# Shaping a nanobody against a Clostridium ATP cone domain

The target, an ATP cone domain from Clostridium: MKEKRGRVHMRVVKRNGKFEDFQIQKLERSIKNSASDINIVFNNSDIKLLCNEIMKELSVACKDNDLTSSYEIVGVTLSVLKNNNFGKVINSYLGI

The starting nanobody: QVQLQESGGGLVQPGGSLRLSCAASGFTFRDSGMSWVRQAPGEGREWVSDISPDGGNTFYADSVKGRFTIARDNVKNTLYLLMDSLKSDDTAVYYCARVEMSDTPYYRPKYHWGQGTQVTVSS

Modelled complex:
Amino acid sequence: MKEKRGRVHMRVVKRNGKFEDFQIQKLERSIKNSASDINIVFNNSDIKLLCNEIMKELSVACKDNDLTSSYEIVGVTLSVLKNNNFGKVINSYLGI
Amino acid sequence: QVQLQESGGGLVQPGGSLRLSCAASGFTFRDSGMSWVRQAPGEGREWVSDISPDGGNTFYADSVKGRFTIARDNVKNTLYLLMDSLKSDDTAVYYCARVEMSDTPYYRPKYHWGQGTQVTVSS
């Protein structure tokens, strides 16, 4: 159907003021590695669901400028993990 | 080196309130995200709340949402946790933590911990 307008790239403002493109694949890898550290392996449906929900929540949080921060990404990721019954992964993701 | 000193814990009855404080030094406080994490007896640590460096974004575990409020004072370099409607399940050592975002692994924070303050909710 319609893509809402060409590819919209979300950017991350890092603590040092630098920008980088948000890459969902890197977040996905971090979540998968965090789960693997505690012997949890996501099936493809679950990890895709988590990543889609994270992108959705970040888009709402960024409103119209598609700009986010590392702290906002962490907070949204924790919320999505909790709400989808992956709370065990949260401690590993935070390194606790 | 990072120094975090928690205070304000104590014994309180169910339904009561406490305010935890965390005095920070050894880093530029206003440039760091901060967190509260707790550990109940015989359990692993449980994330409680995060706050962004400027205080504009706050996040809470579902178990404390609506009851706890995280706040920071970037002039006094102090992190707070306001705890209302306390339950026996909230009994734990509460740790203040500096959240440092690393270049690698991407989007996985590193935490630097304080010494903790005991909160006991008991009748």

The site is mostly helical, taking in target residues K26 to S34, S70 to N83 and I90 to L94, with strand and loop residues such as K14, R15, E20 and I96 alongside. The nanobody meets it with its three binding loops (CDR1, CDR2 and CDR3) and part of its framework. Numbering is sequential along each chain and follows no antibody scheme.

All structures and shifts in binding here are computed predictions, unconfirmed by experiment. Each round alters the best design so far, called the reference, and is compared with it.

## Round 1

In the model, does changing M to W at position 101 and P to L at position 109 tighten or loosen the complex?

It loosens the modelled complex, so the reference stays. In CDR3, M101 lies against target S70, Y71 and V74, and P109 against target V74, Y93 and L94. The variant cannot be placed reliably, so its contacts offer no explanation.

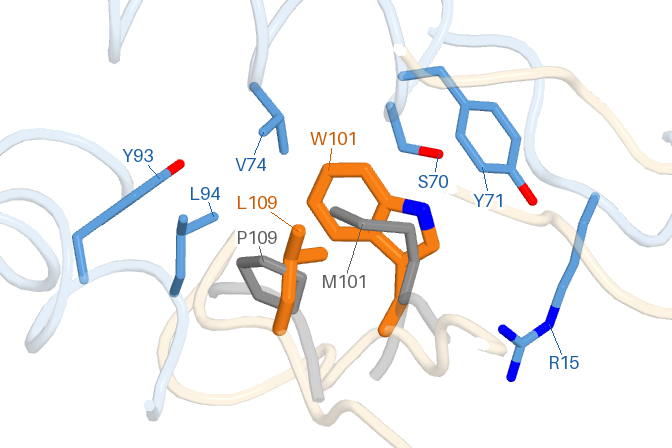
M to W at position 101 and P to L at position 109, with old side chains gray, new ones orange, and target residues including Y71, V74 and Y93 blue. The close-ups each come from a single predicted structure, whose polar contacts are dashed; the text follows the consensus of the predictions, so the two can differ.

## Round 2

Is N to R at position 57 predicted to strengthen or weaken binding?

Neither; predicted binding stays about the same, and the change is dropped. N57 in CDR2 only grazes target E72, whereas arginine rests against it and forms a salt bridge. Binder D103 loses its bridge to target K14, which may offset the gain.

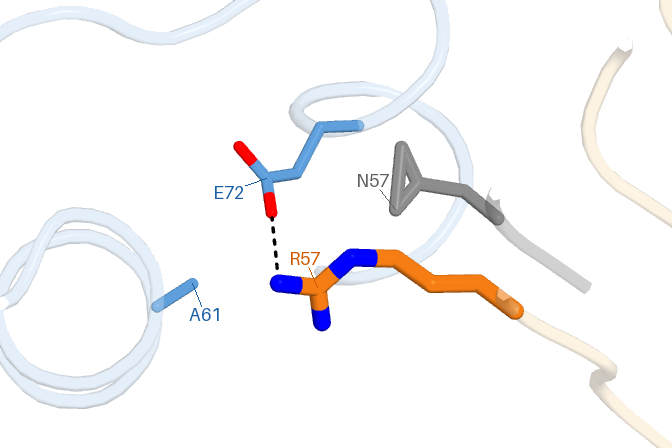
N to R at position 57, with target A61 and E72.

## Round 3

If Y were changed to L at position 111, would predicted binding suffer?

No, it is predicted to improve greatly, and this variant becomes the reference. Both side chains at this CDR3 position contact target L94. Elsewhere, binder D31 gains a backbone hydrogen bond to target Y71. Target R15 gains packing and a backbone hydrogen bond from binder M101, and no longer has the like charge of binder R98 nearby. The smaller leucine may let the loop settle more comfortably.

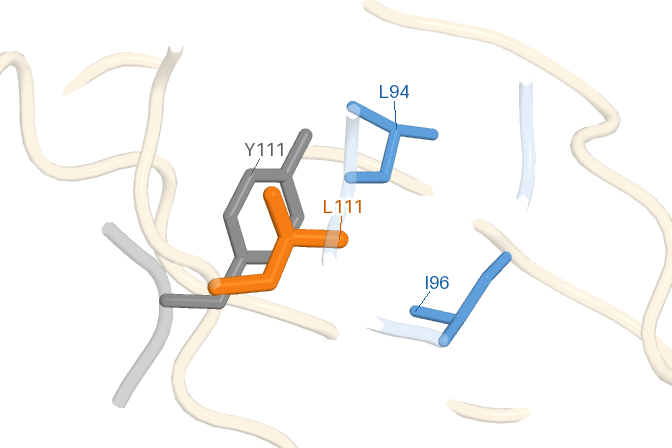
Y to L at position 111, with target L94 and I96.

## Round 4

True or false: relative to the reference, S to Y at position 32 with V to I at position 99 would favor binding.

True, as predicted, and both are carried forward. The old residues only brush target Y71. Now Y32 in CDR1 lies along target R15 and hydrogen-bonds to it, while I99 in CDR3 presses on target Y71 and makes a backbone hydrogen bond to it. These contacts seem to outweigh losing those that binder D31 and M101 have just gained, though neither change can take sole credit.

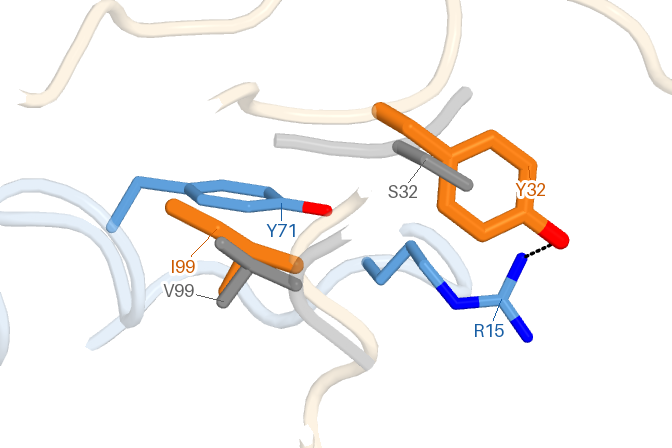
S to Y at position 32 and V to I at position 99, with target R15 and Y71.

## Round 5

Weaker or stronger: the binder with S to L at position 52 and R to K at position 108?

Stronger in the model, making it the new reference. S52 in CDR2 has no lasting contact, while leucine reaches target Y71 and E72. In CDR3, K108 gives up arginine's hydrogen bonds to target S34 and S92 and its salt bridge to D37, but stays against target Y93 and bonds to its backbone. The added packing may drive the gain, but the changes are not tested separately.

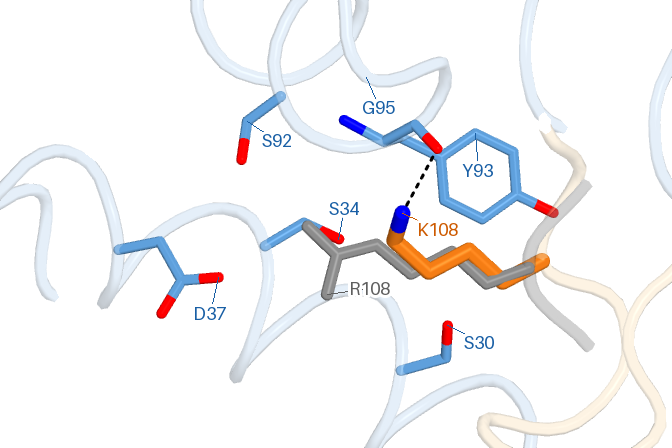
R to K at position 108, with target residues including S34, D37, S92 and Y93.

## Round 6

In the model, does L to Y at position 111 tighten or loosen the complex?

It loosens the modelled complex greatly, so leucine stays. L111 now touches target L94 and I96, while tyrosine keeps only L94. This mirrors round 3 and suggests that the hydrophobic patch suits a compact aliphatic side chain.

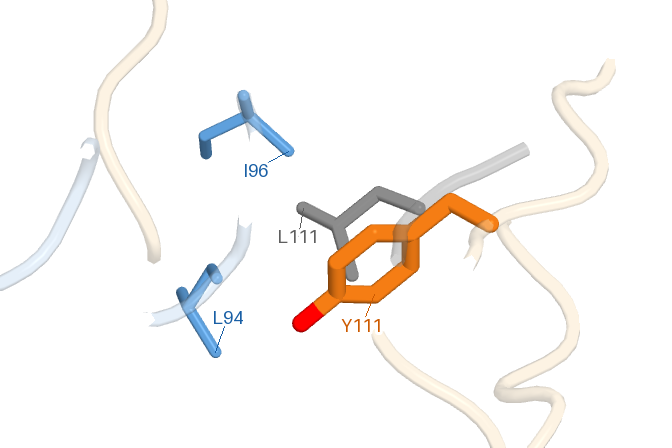
L to Y at position 111, with target L94 and I96.

## Round 7

Is P to T at position 109 predicted to strengthen or weaken binding?

It is predicted to weaken it sharply, and proline is retained. P109 nestles among target V74, Y93 and L94, but threonine reaches only L94, and binder D103 loses its bridge to target K14. Proline's ring probably supplies both a nonpolar surface and a fixed bend in CDR3.

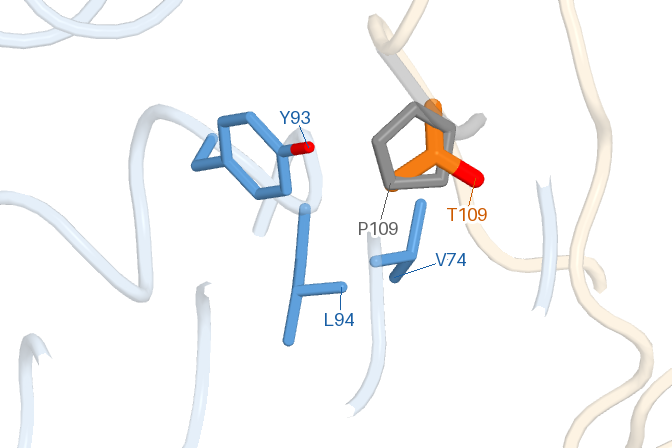
P to T at position 109, with target V74, Y93 and L94.

## Round 8

If I were changed to L at position 99, would predicted binding suffer?

No, it is expected to hold steady, and the reference keeps isoleucine. Leucine preserves the packing and backbone hydrogen bond with target Y71, so the branching pattern seems to matter little between these equally sized residues.

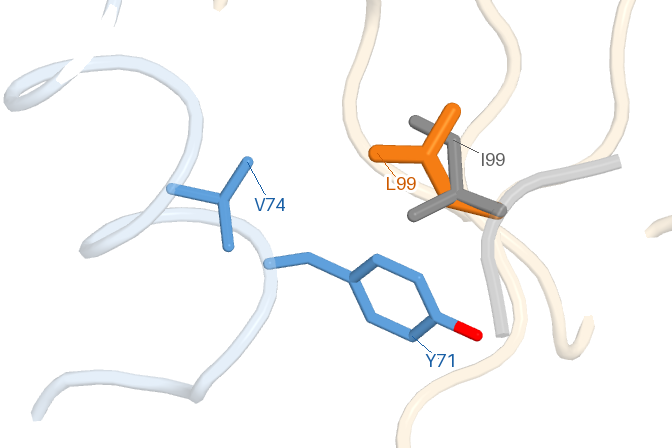
I to L at position 99, with target Y71 and V74.

## Round 9

True or false: Y to F at position 106 with P to A at position 109 would favor binding over the reference.

False; the pair is predicted to disfavor binding and is dropped. F106 in CDR3 keeps the contact with target K26, adding one with R29 and a backbone hydrogen bond to S30. A109 holds target V74 but loses Y93 and L94. Given round 7, losing proline is the likelier cause.

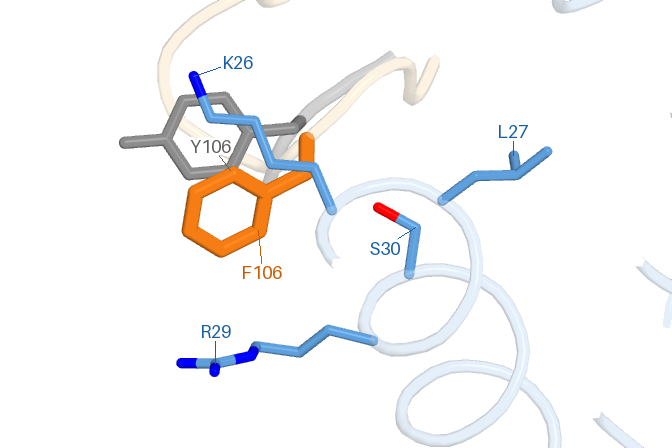
Y to F at position 106, with target K26, L27, R29 and S30.

## Round 10

Weaker or stronger: the binder with K to M at position 108?

Weaker by prediction, so lysine remains. Methionine lies against target S30 and Y93 but cannot donate lysine's hydrogen bond to the Y93 backbone. A polar, charged tip appears to be worth more here than extra packing.

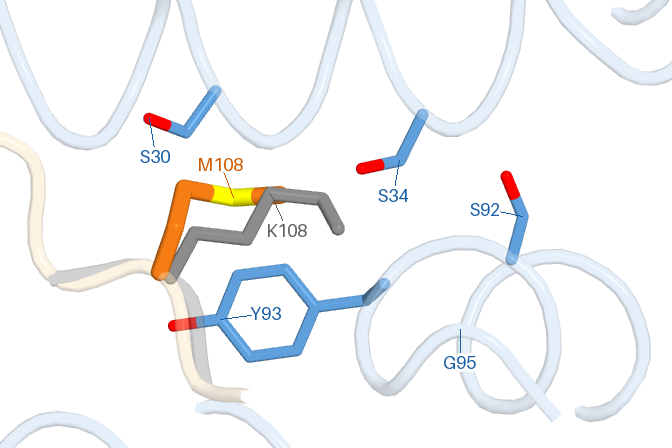
K to M at position 108, with target residues including S30, S92 and Y93.

## Round 11

In the model, does D to E at position 31 tighten or loosen the complex?

Neither; the modelled complex is about as tight as before, and the reference stands. D31 in CDR1 skims target R15 and Y71, and glutamate skims only Y71. Keeping the charge at such a peripheral position probably disturbs little.

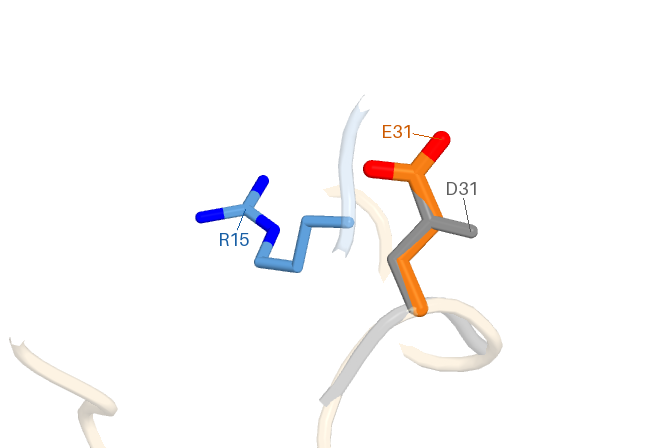
D to E at position 31, with target R15.

## Round 12

Is Y to R at position 106 predicted to strengthen or weaken binding?

Neither; predicted binding is about level, so tyrosine stays. Arginine maintains contact with target K26 and adds a salt bridge to E20 and a backbone hydrogen bond to S30. Binder Y107 gains a hydrogen bond to the backbone of target Q23 but leaves V12. As in round 2, a new salt bridge brings no net benefit.

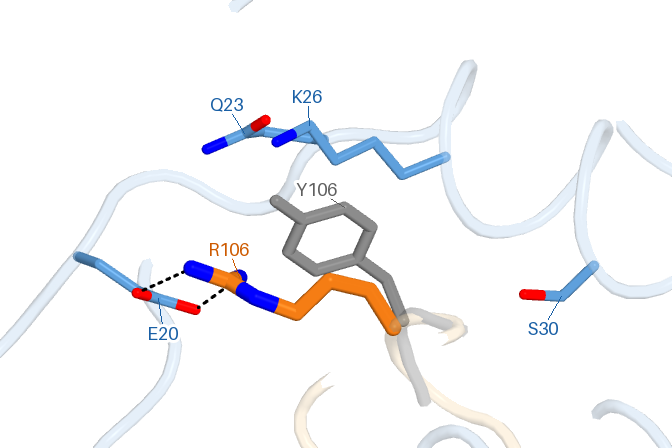
Y to R at position 106, with target E20, Q23, K26 and S30.

## Round 13

If P were changed to H at position 53, would predicted binding suffer?

Yes, it is predicted to suffer badly, and the change is discarded. Either residue in CDR2 touches target Y71. With histidine, however, Y71 loses its backbone hydrogen bond with binder I99 and its packing with M101, and binder D103 parts from target K14. New hydrogen bonds from binder D31 and K108 apparently do not compensate. The larger ring may disturb how the loops gather around target Y71.

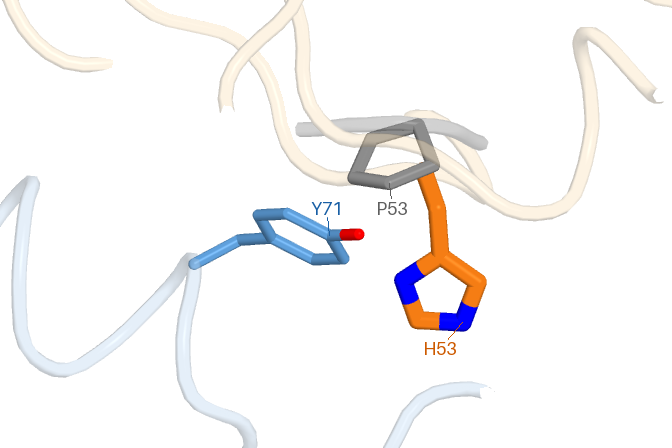
P to H at position 53, with target Y71.

## Round 14

True or false: relative to the reference, I to W at position 99 with Y to G at position 106 would favor binding.

False; computed binding is much weaker, and neither is kept. W99 contacts target Y71 and V74 but lacks isoleucine's backbone hydrogen bond to Y71. G106 trades firm contact with target K26 for glancing ones, while binder D31 and Y107 gain hydrogen bonds. Crowding at 99, lost packing and rigidity at 106, or both could be responsible.

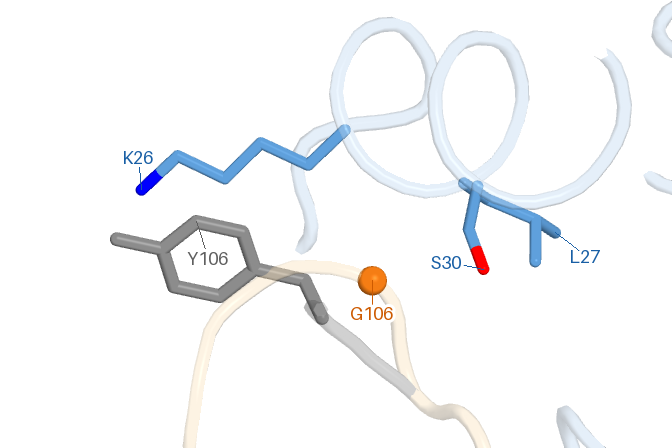
Y to G at position 106, with target K26, L27 and S30.

## Round 15

Weaker or stronger: the binder with D to M at position 50 and P to K at position 53?

Weaker in the model, leaving the reference in place. D50 in CDR2 hardly reaches target V74 and L78, whereas methionine settles against Y71, V74 and G75. Binder G33 also gains a backbone hydrogen bond to target Y71. K53, though, loses proline's hold on Y71 and finds no stable partner, which may mask any benefit from methionine.

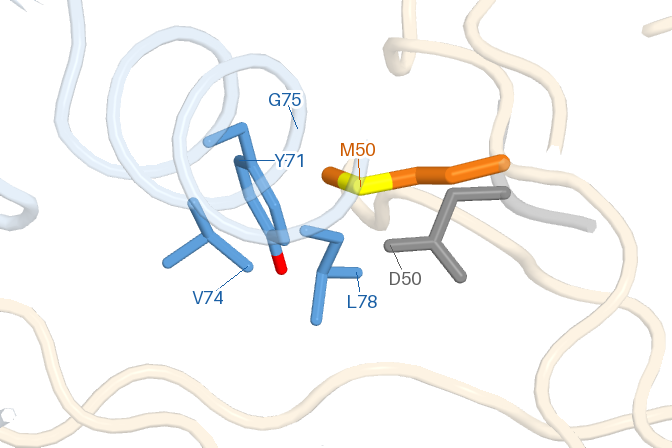
D to M at position 50, with target Y71, V74, G75 and L78.

## Round 16

In the model, does L to F at position 111 tighten or loosen the complex?

It loosens the modelled complex greatly, so leucine is kept. Like tyrosine, phenylalanine touches target L94 but misses I96. Binder A61 and D103 also lose target K82 and K14, respectively. Since both aromatic residues fare poorly, the ring's bulk or shape is a likelier problem than tyrosine's hydroxyl.

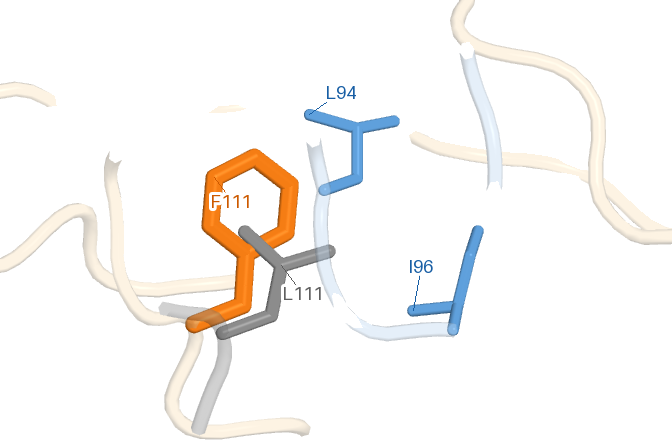
L to F at position 111, with target L94 and I96.

## Round 17

Is K to Y at position 108 with P to F at position 109 predicted to strengthen or weaken binding?

The pair is predicted to weaken it severely and is rejected. Y108 leaves target Y93 for V74 and L94, formerly proline's partners, while F109 has no consistent contact. Binder Y106 moves onto target F22 and I73, and binder Y107 loses target V12 and F22. The bulky pair seems to push CDR3 out of register.

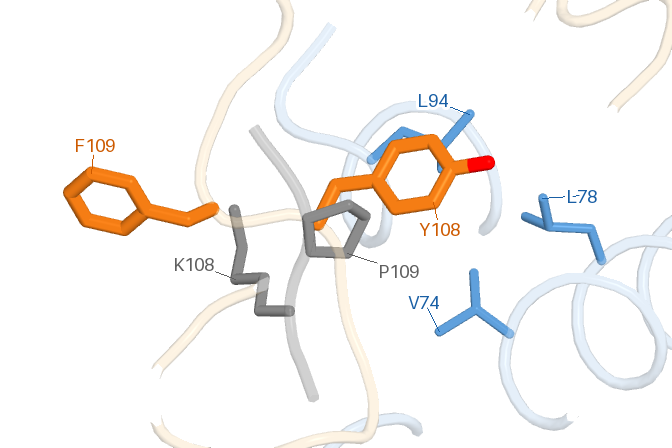
K to Y at position 108 and P to F at position 109, with the old binder laid onto the new pose beside target V74, L78 and L94.

## Round 18

If N were changed to D at position 57 and I to V at position 99, would predicted binding suffer?

Yes, it is expected to suffer, so the reference holds. Aspartate puts a negative charge near target E72, which neutral asparagine only grazes. V99 retains the packing and backbone hydrogen bond with target Y71, while binder D103 loses its bridge to target K14. Repulsion is a plausible cause, although the smaller valine may contribute.

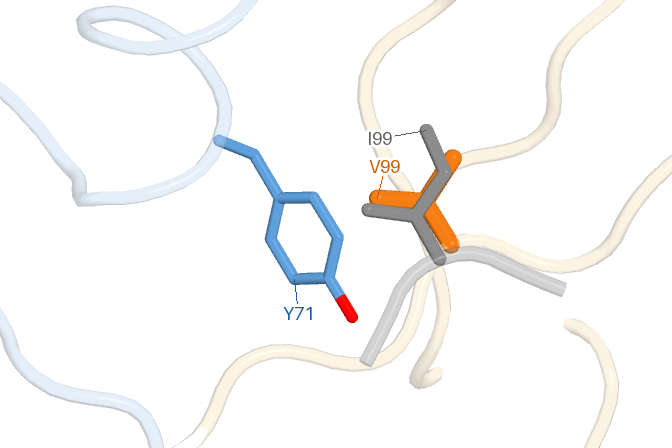
I to V at position 99, with target Y71.

## Round 19

True or false: G to P at position 33 with L to V at position 52 would favor binding over the reference.

False; predicted binding falls steeply, and both are dropped. P33 in CDR1 presses on target Y71, which glycine scarcely meets, and V52 keeps target Y71 but loses E72. Binder I99 loses its packing and hydrogen bond with target Y71, and binder D103 its salt bridge. Proline may displace I99, but its effect cannot be separated from valine's.

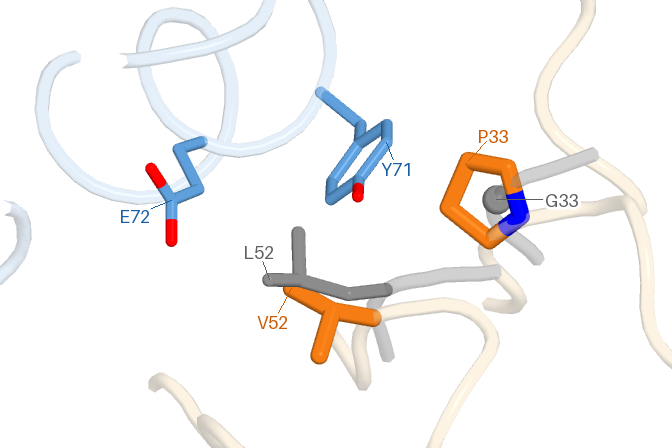
L to V at position 52 and G to P at position 33, with target Y71 and E72.

## What this target wants from a binder

The best design overall comes from round 5: QVQLQESGGGLVQPGGSLRLSCAASGFTFRDYGMSWVRQAPGEGREWVSDILPDGGNTFYADSVKGRFTIARDNVKNTLYLLMDSLKSDDTAVYYCARIEMSDTPYYKPKLHWGQGTQVTVSS

It carries S to Y at position 32, S to L at position 52, V to I at position 99, R to K at position 108 and Y to L at position 111. Its predicted binding is far better than the starting design's, and its interface is modelled with confidence.

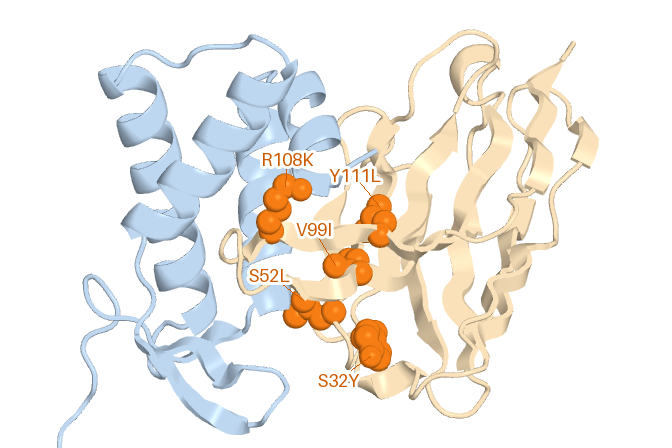
The whole final complex, with the target pale blue, the binder pale orange and side chains that differ from the start as orange spheres.

The predictions favor closely fitted nonpolar side chains in two areas. Along target V74, Y93, L94 and I96, the clearest preferences are proline at binder position 109 and leucine at 111, each supported by single changes. Lysine at 108, bonding to the backbone of target Y93, does better than methionine. Framework residues V37, R45, W47 and W113 extend this surface, though none is varied.

Around target Y71, the favored binder has proline at 53, isoleucine or leucine at 99, and G33, L52 and M101, the last three tested only in paired changes. Binder Y107 also sits against target V12, F22, L27 and I73, but its importance is untested.

The predictions argue against aromatic rings at 111, replacing either proline, and probably added bulk at 33 or 99 or a negative charge at 57. Glutamate at 31 and arginine at 57 or 106 are tolerated without gain. In these models, preserving the fit of the loops counts for more than adding salt bridges.